Interviewer: The binder covers a surface of beta strands and adjoining loops on bleomycin resistance protein from Alphaproteobacteria.

The target sequence is: MLEQICPILPSSDFARTEGFYTSIGFKTQYKQPDQYMLMNRDQVEIHFFYCPGQRPEHSDHGAYLRPVHVDVFSAEVASLNLPDKGGFPRFWPAEDKPWGMREAVIWDPDGNILRIGQDI

The starting minibinder, 80 residues long, is: SNPNARFFLIIRVIDKDGNTEFFGYLDIPEKEADKIRDEWREVAQNSGDPEPRIDVFLVELDPYGSGSPRLVRALTFRKQ

A model of the two together, with the target as the first chain:
């Protein structure tokens, strides 16, 4: 039986990453500057490793999150008024997808993609 | 193993009520990291807490020469 999985994501600037993830409800558990950082919300733990060469437009990192209520979470993020294009961070509010999921999408400041999905 | 590899070791101690405490060991060789990890394994076994949890995260400093560290090991010690 598997118990937990934790996304491990790059960050080029821990202060910027911390500020962004705090704005979407995460709390910092541990931070060693320019090395490693742990942040949590609810049952989700994310690890960040320092990556000074991170280029957000070329990122291949991300995670799929399963919320209890995607619309509640999406409304919280929507209150930040993040742009829906042109750069990072970026946010697409929850919408129904043709594959049977209702999904929101967040790109963090380093281009890491968080897909947040719930069955329709 | 690489005798020149350097590591950062993170210890997270979680008590029975879910309270957490962290300890960090900076810029250490692998043999020292292994010794510290084994000491924390014994702390979990000998804990007065009936349900201790100690998480150990070993981060290798700059394994690829890019200035970017990487998590290379994650362990959890419990009293079984």
């Amino acid at each position: 039986m598997l118990e937990q999985i934790c996304p491990i994501l790059p960050s080029s600037d821990f202060a910027r990453t911390e500020g962004f993830y705090t704005s979407i409800g995460f709390k910092t558990q541990y931070k060693q500057p320019d090395q490693y950082m742990l942040m949590n919300r609810d049952q989700v733990e994310i690890h960040f490793f320092y990556c000074p060469g991170q280029r957000p437009e070329h990122s291949d990192h991300g995670a799929y999150l399963r919320p209890v209520h995607v619309d509640v979470f999406s409304a919280e993020v929507a209150s930040l008024n993040l742009p829906d294009k042109g750069g990072f961070p970026r946010f697409w509010p929850a919408e129904d997808k043709p594959w049977g999921m209702r999904e929101a999408v967040i790109w963090d400041p380093d281009g890491n993609i968080l897909r947040i999905g719930q069955d329709i | 193993s690489n005798p020149n590899a350097r590591f950062f070791l993170i210890i997270r101690v979680i008590d029975k009520d879910g309270n957490t405490e962290f300890f960090g060991y900076l810029d250490i060789p692998e043999k020292e990291a292994d010794k510290i990890r084994d000491e924390w394994r014994e702390v979990a076994q000998n804990s007065g807490d009936p349900e201790p949890r100690i998480d150990v995260f070993l981060v290798e400093l700059d394994p690829y020469g890019s200035g970017s560290p990487r998590l290379v090991r994650a362990l959890t010690f419990r009293k079984q």

How do they meet?

Designer: The binder lays its strands across the target's aromatic Tyr30, Tyr36, Phe49 and Tyr50, with polar and acidic residues nearby. Every structure and outcome here is predicted, and none is measured. Each round edits the parent, meaning the best design so far.

Interviewer: Does the p.Phe8Leu variant lose affinity for the target?

Designer: No, it gains a great deal of predicted affinity and becomes the parent. On the binder's first strand, Phe8 lies against target Tyr30, Gln32, Gln35 and Tyr36, whereas leucine keeps only Gln32. Losing contacts doesn't explain a gain, but the rigid ring may crowd a spot that suits a smaller side chain.

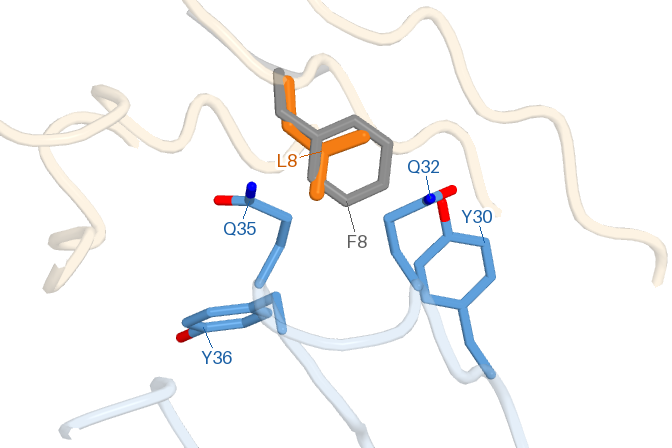
The p.Phe8Leu edit, with the old side chain gray, the new one orange, and target Tyr30, Gln32, Gln35 and Tyr36 blue. Only one of the repeated predictions is pictured each time, with dashes for its possible hydrogen bonds; a bond that most other predictions lack is treated as absent in the text.

Interviewer: Assess whether p.Phe57Tyr damages binding to the target.

Designer: It doesn't; predicted binding is stable, and the parent stays. Phe57, on the binder's third strand, rests against target Leu38 and His47. Tyrosine keeps the His47 contact, and its hydroxyl brings no evident benefit.

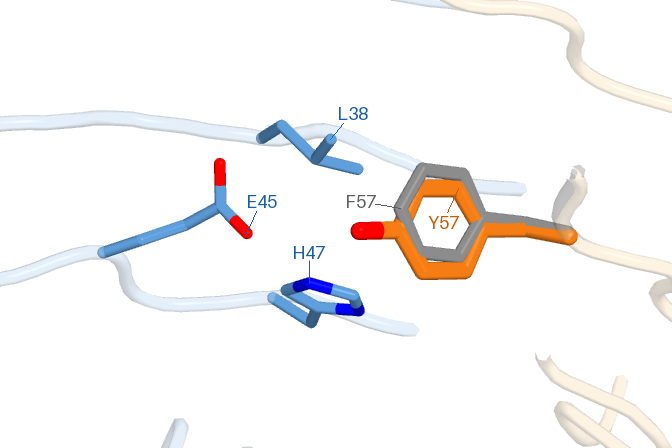
The p.Phe57Tyr edit beside target Leu38, Glu45 and His47.

Interviewer: Is p.Gln45Glu/p.Phe77Leu harmful or helpful?

Designer: Neither, the predictions suggest, so the pair is dropped. Binder position 45 is in the helix and 77 in the fourth strand, and neither has a lasting contact with the target before or after.

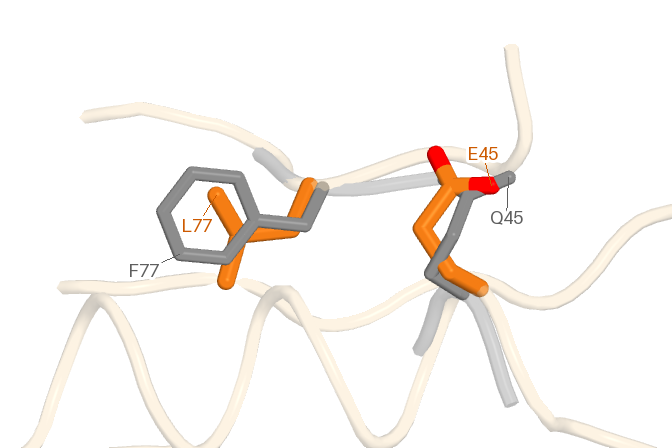
The p.Gln45Glu/p.Phe77Leu edits, with no target residue near enough to draw.

Interviewer: Does p.Ser68Ala make this a weaker binder?

Designer: Yes, it is predicted to be weaker, so serine stays. From a binder loop, Ser68 hydrogen-bonds to the backbone of target Tyr50. Alanine has no hydroxyl and settles against target Cys51 instead, apparently a poor exchange.

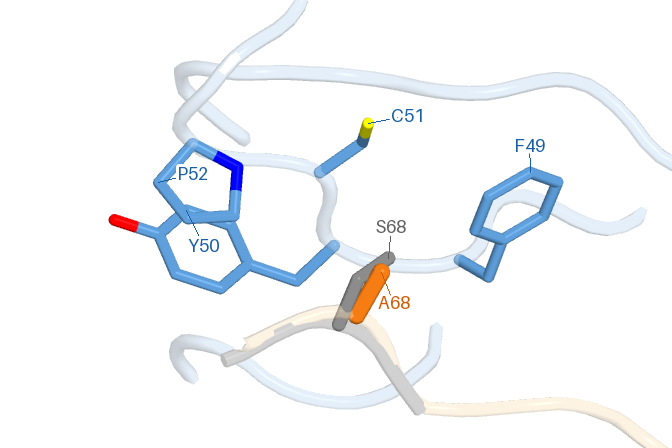
The p.Ser68Ala edit beside target Phe49, Tyr50, Cys51 and Pro52.

Interviewer: Gain, loss or no change from p.Arg12Gln/p.Pro69Thr?

Designer: A predicted loss, and the parent stands. On the binder's first strand, Arg12 forms a salt bridge with target Glu45, which neutral glutamine hardly reaches. On the fourth strand, replacing Pro69 with threonine adds hydrogen bonds to the backbone of target Gln35 and Tyr50. Meanwhile, binder Ser68 loses its bond to target Tyr50, and binder Arg70 leaves target Phe49. This round alone cannot apportion the loss between the edits.

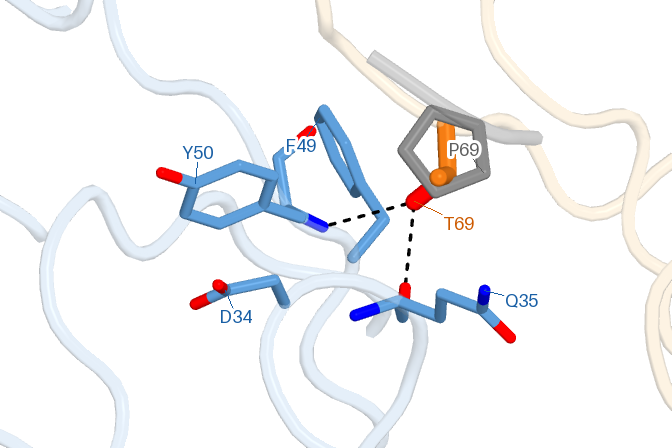
The p.Pro69Thr edit beside target Asp34, Gln35, Phe49 and Tyr50.

Interviewer: Does the p.Leu71Met variant lose affinity?

Designer: No, computed affinity is preserved, and the parent keeps leucine. Either side chain leans on target Tyr36 from the binder's fourth strand, which suggests some latitude in hydrophobic shape.

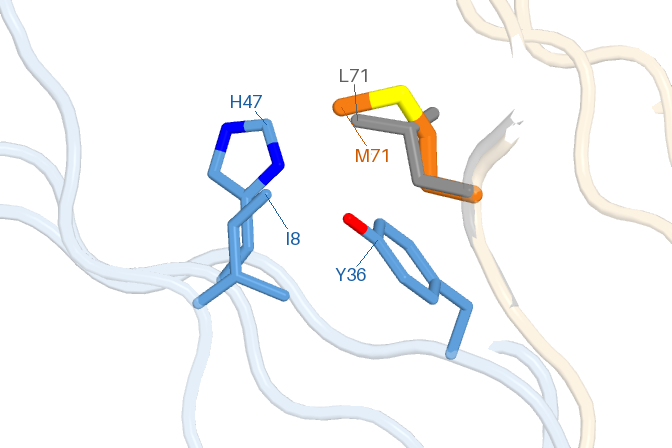
The p.Leu71Met edit near target Ile8, Tyr36 and His47.

Interviewer: Assess whether p.Phe22Tyr damages binding.

Designer: It doesn't; modelled binding holds steady, and phenylalanine stays. From the binder's second strand, both rings cover target Gln29, Tyr30 and Leu38, so the shared ring seems to do the work.

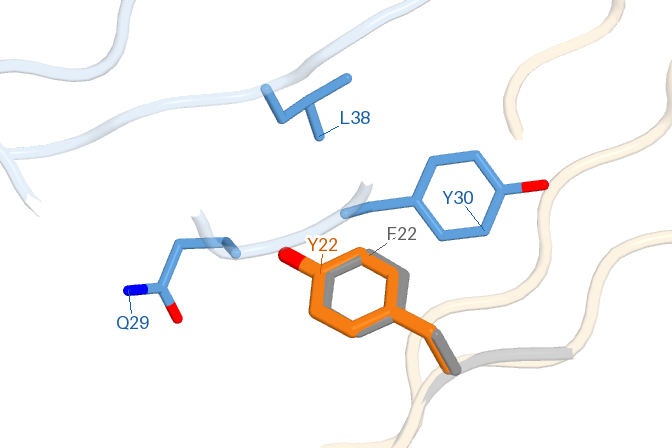
The p.Phe22Tyr edit beside target Gln29, Tyr30 and Leu38.

Interviewer: Is p.Gly24Asp harmful or helpful?

Designer: Helpful, by prediction, and it joins the parent. Gly24, on the binder's second strand, has no side chain and only grazes target Tyr30. Aspartate rests against that tyrosine and hydrogen-bonds to it. A carboxylate is a good partner for a tyrosine hydroxyl, which may explain the gain.

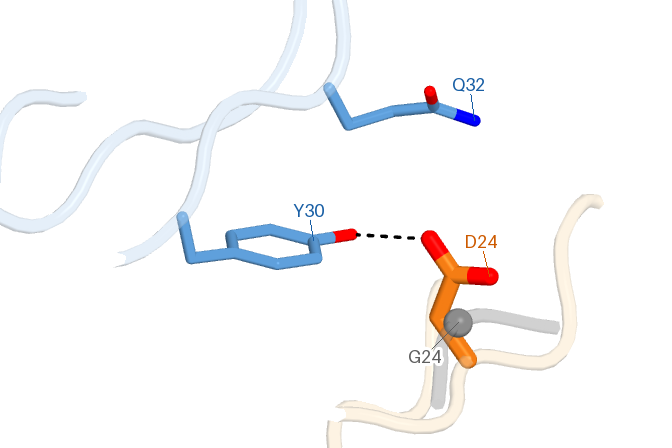
The p.Gly24Asp edit beside target Tyr30 and Gln32.

Interviewer: Does p.Gly67Leu weaken the binder?

Designer: Yes, expected binding is weaker, so glycine stays. In the binder's loop, Gly67 brushes target Tyr50 and Pro52, while leucine finds no stable partner. Binder Pro69 and Arg70 lose target Tyr50 and Phe49, respectively, as binder Ser68 picks up Phe49 and binder Leu71 meets target Ile8. Glycine may allow a loop shape that leucine disfavors.

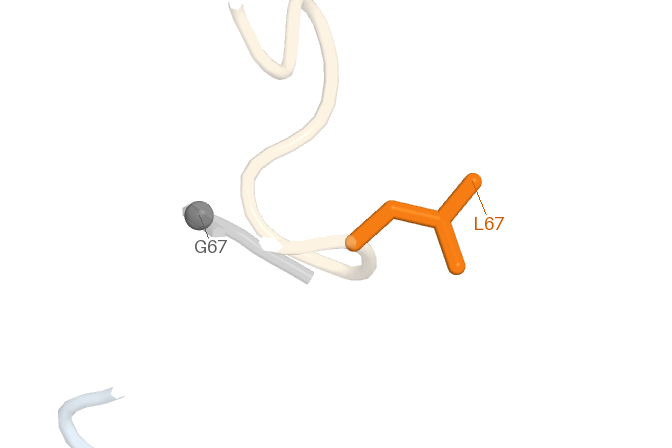
The p.Gly67Leu edit, with the old binder overlaid on the new pose and no target residue near enough to draw.

Interviewer: Gain, loss or no change from p.Pro69Thr alone?

Designer: A predicted gain, and it is carried forward. Binder Pro69 sits against target Gln35 and Tyr50 but has no backbone NH to donate. Threonine, with both an NH and a hydroxyl, hydrogen-bonds to the backbone of both residues, including a backbone-to-backbone bond with Tyr50. That seems to outweigh losing the binder's Ser68 bond and Arg70 contact again. It also points to p.Arg12Gln as the likely liability in the earlier pair, though the parent now differs.

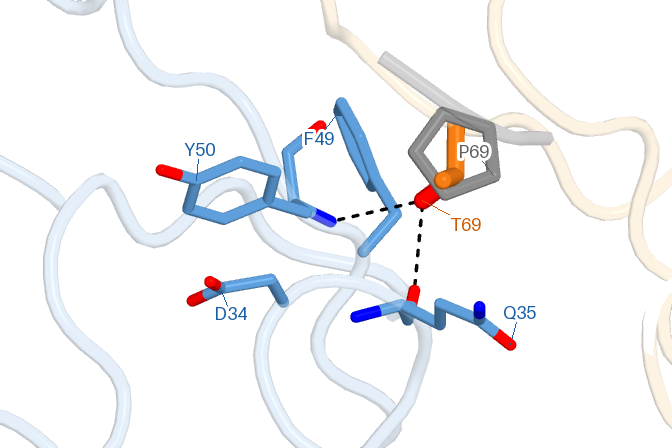
The p.Pro69Thr edit near target Asp34, Gln35, Phe49 and Tyr50.

Interviewer: Does the p.Ile10Gln variant lose affinity?

Designer: Yes, predicted affinity falls, and isoleucine stays. From the binder's first strand, Ile10 touches target Tyr30 and Tyr36. Glutamine keeps only Tyr30, and binder Phe22 loses target Leu38. A polar amide probably suits this aromatic patch less well than a branched hydrocarbon.

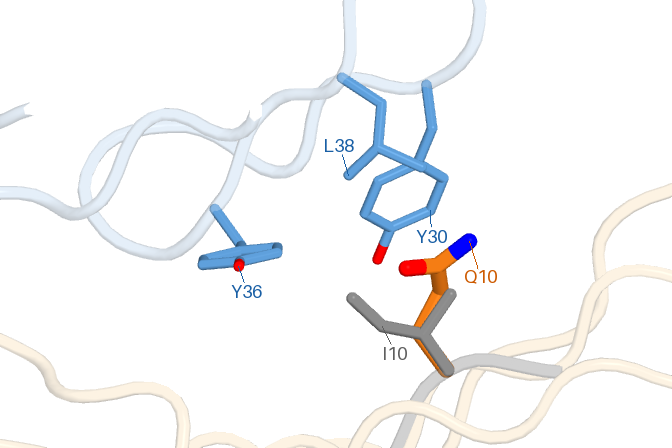
The p.Ile10Gln edit beside target Tyr30, Tyr36 and Leu38.

Interviewer: Assess whether p.Glu30Arg/p.Pro52Leu damages binding.

Designer: It doesn't; predicted binding improves, and both edits enter the parent. Binder position 30 is in the helix and 52 in a loop. Neither engages the target consistently before or after, so the contacts don't explain the gain, and neither edit can take the credit alone.

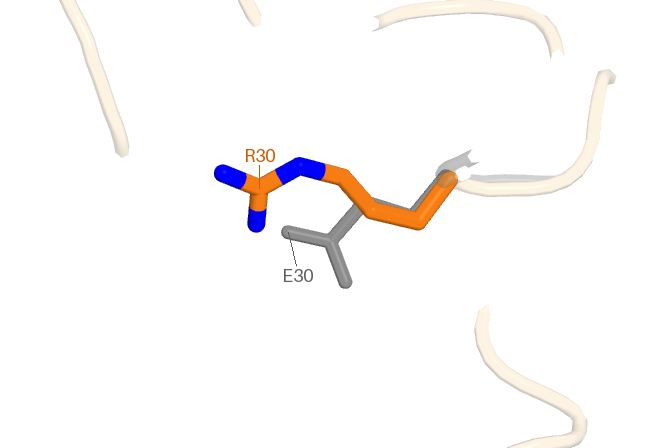
The p.Glu30Arg edit, with no target residue near enough to draw.

Interviewer: Is p.Thr69Trp harmful or helpful?

Designer: Harmful, the predictions suggest, so threonine stays. Tryptophan keeps the backbone pairing with target Tyr50 and lies against it and Gln35, but trades threonine's other hydrogen bonds for one to the backbone of target Asp34. Target Gln35 also gains contact with binder Leu8 and loses binder Leu61. A small hydroxyl-bearing side chain seems to fit this exposed backbone better than a bulky ring.

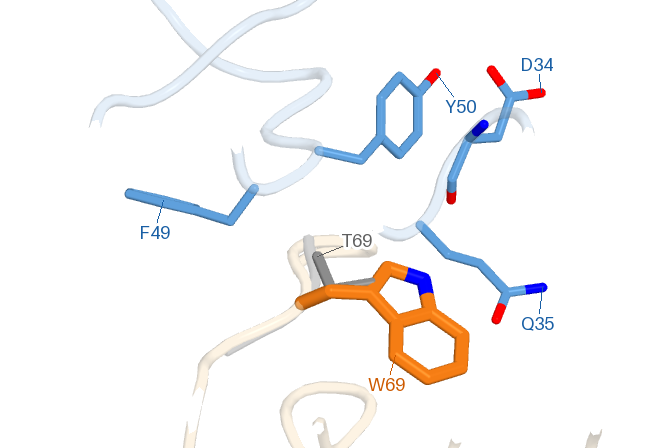
The p.Thr69Trp edit beside target Asp34, Gln35, Phe49 and Tyr50.

Interviewer: Does p.Arg53Gln make this a weaker binder?

Designer: No, computed binding is about the same, and the parent stands. Arg53, on the binder's third strand, only skims target Glu3 and Gln4, so glutamine presumably gives up little by losing touch.

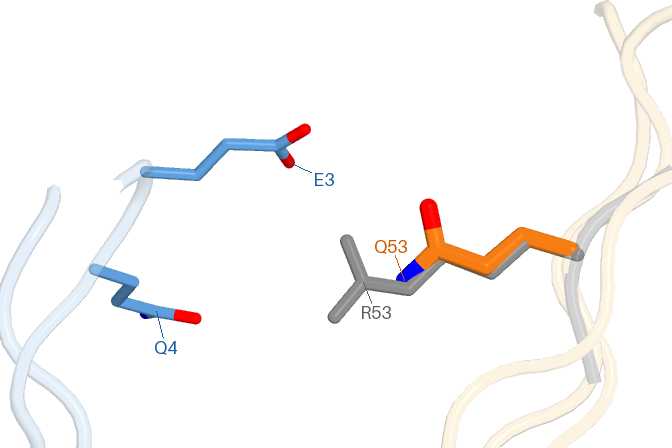
The p.Arg53Gln edit near target Glu3 and Gln4.

Interviewer: Gain, loss or no change from p.Arg12Gly/p.Ser68Ala?

Designer: A large predicted loss, and neither is kept. Glycine removes binder Arg12's salt bridge to target Glu45 and hydrogen bond to target Gln29. In this parent, binder position 68 only brushes target Tyr50, Cys51 and Pro52, whether serine or alanine. Binder Leu71 also gains contact with target Ile8. Losing arginine looks like the main cause, but the round doesn't isolate it.

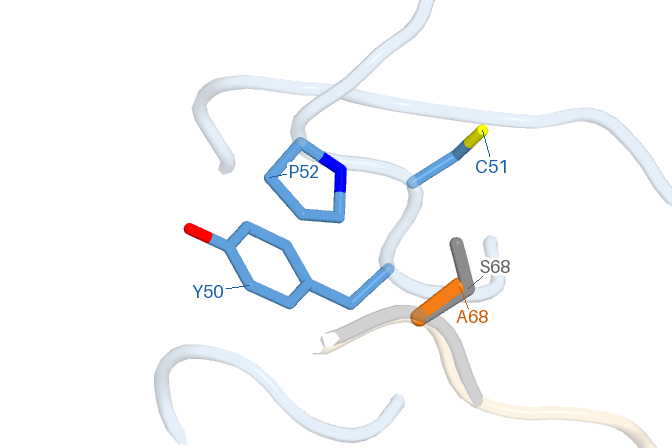
The p.Ser68Ala edit near target Tyr50, Cys51 and Pro52.

Interviewer: Does the p.Arg12Asn variant lose affinity?

Designer: Yes, predicted affinity is lost, so arginine stays. Short, neutral asparagine holds neither target Gln29 nor Glu45. This single edit supports the inference that binder position 12 needs arginine's reach and positive charge, which glutamine and glycine also lack.

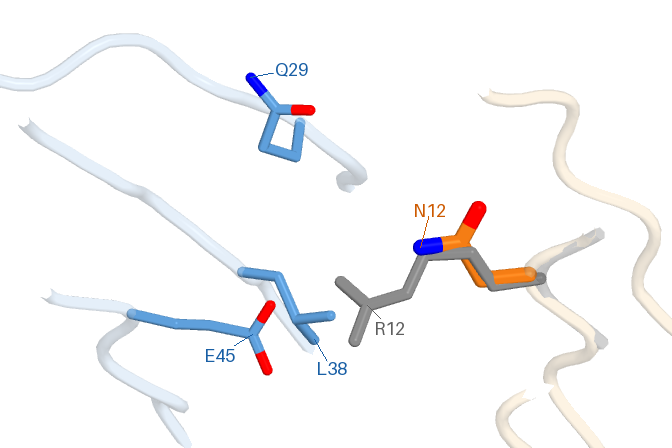
The p.Arg12Asn edit near target Gln29, Leu38 and Glu45.

Interviewer: Assess whether p.Asp24Ile damages binding.

Designer: It does; modelled binding suffers, and aspartate stays. Isoleucine still rests on target Tyr30, but its side chain cannot hydrogen-bond. Glycine lacks that bond too, so the polar interaction appears to matter beyond simply filling the space.

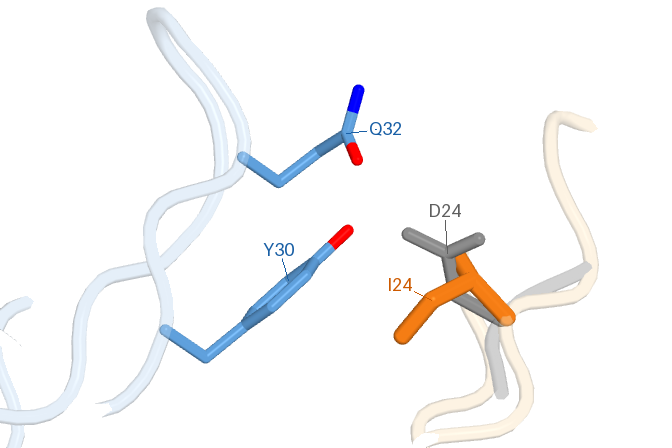
The p.Asp24Ile edit beside target Tyr30 and Gln32.

Interviewer: Which design ranks best overall?

Designer: The one carrying p.Phe8Leu/p.Gly24Asp/p.Glu30Arg/p.Pro52Leu/p.Pro69Thr. It is predicted to be far better than the start, with a confidently modelled interface.

Its sequence is: SNPNARFLLIIRVIDKDGNTEFFDYLDIPRKEADKIRDEWREVAQNSGDPELRIDVFLVELDPYGSGSTRLVRALTFRKQ

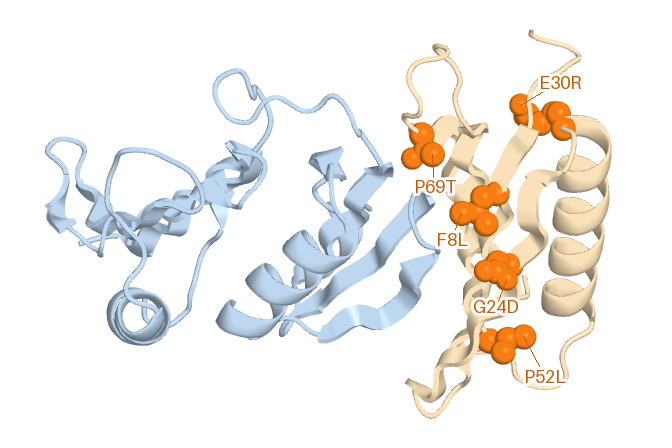
The final complex, with the target pale blue, the binder pale orange, and side chains that differ from the start as orange spheres.

Interviewer: What does this target want from a binder?

Designer: The predictions favor a hydrophobic center of moderate bulk: binder Leu8 against target Gln32, and binder Ile10 across target Tyr30 and Tyr36. Around it, binder positions 22 and 57 accept phenylalanine or tyrosine, and 71 accepts leucine or methionine. Binder Leu26, Val59, Leu61 and Arg78 also make contacts, but no round tests them.

They also favor well-placed polar partners: binder Arg12 for target Glu45 and Gln29, binder Asp24 for target Tyr30, and binder Thr69 for the target backbone at Gln35 and Tyr50. Binder Arg30 and Leu52 are favored as a pair, for unclear reasons. On the binder, the predictions argue against phenylalanine at 8, glutamine at 10, shorter neutral residues at 12, glycine or isoleucine at 24, leucine at 67, proline or tryptophan at 69, and alanine at 68, at least where serine bonds to the target.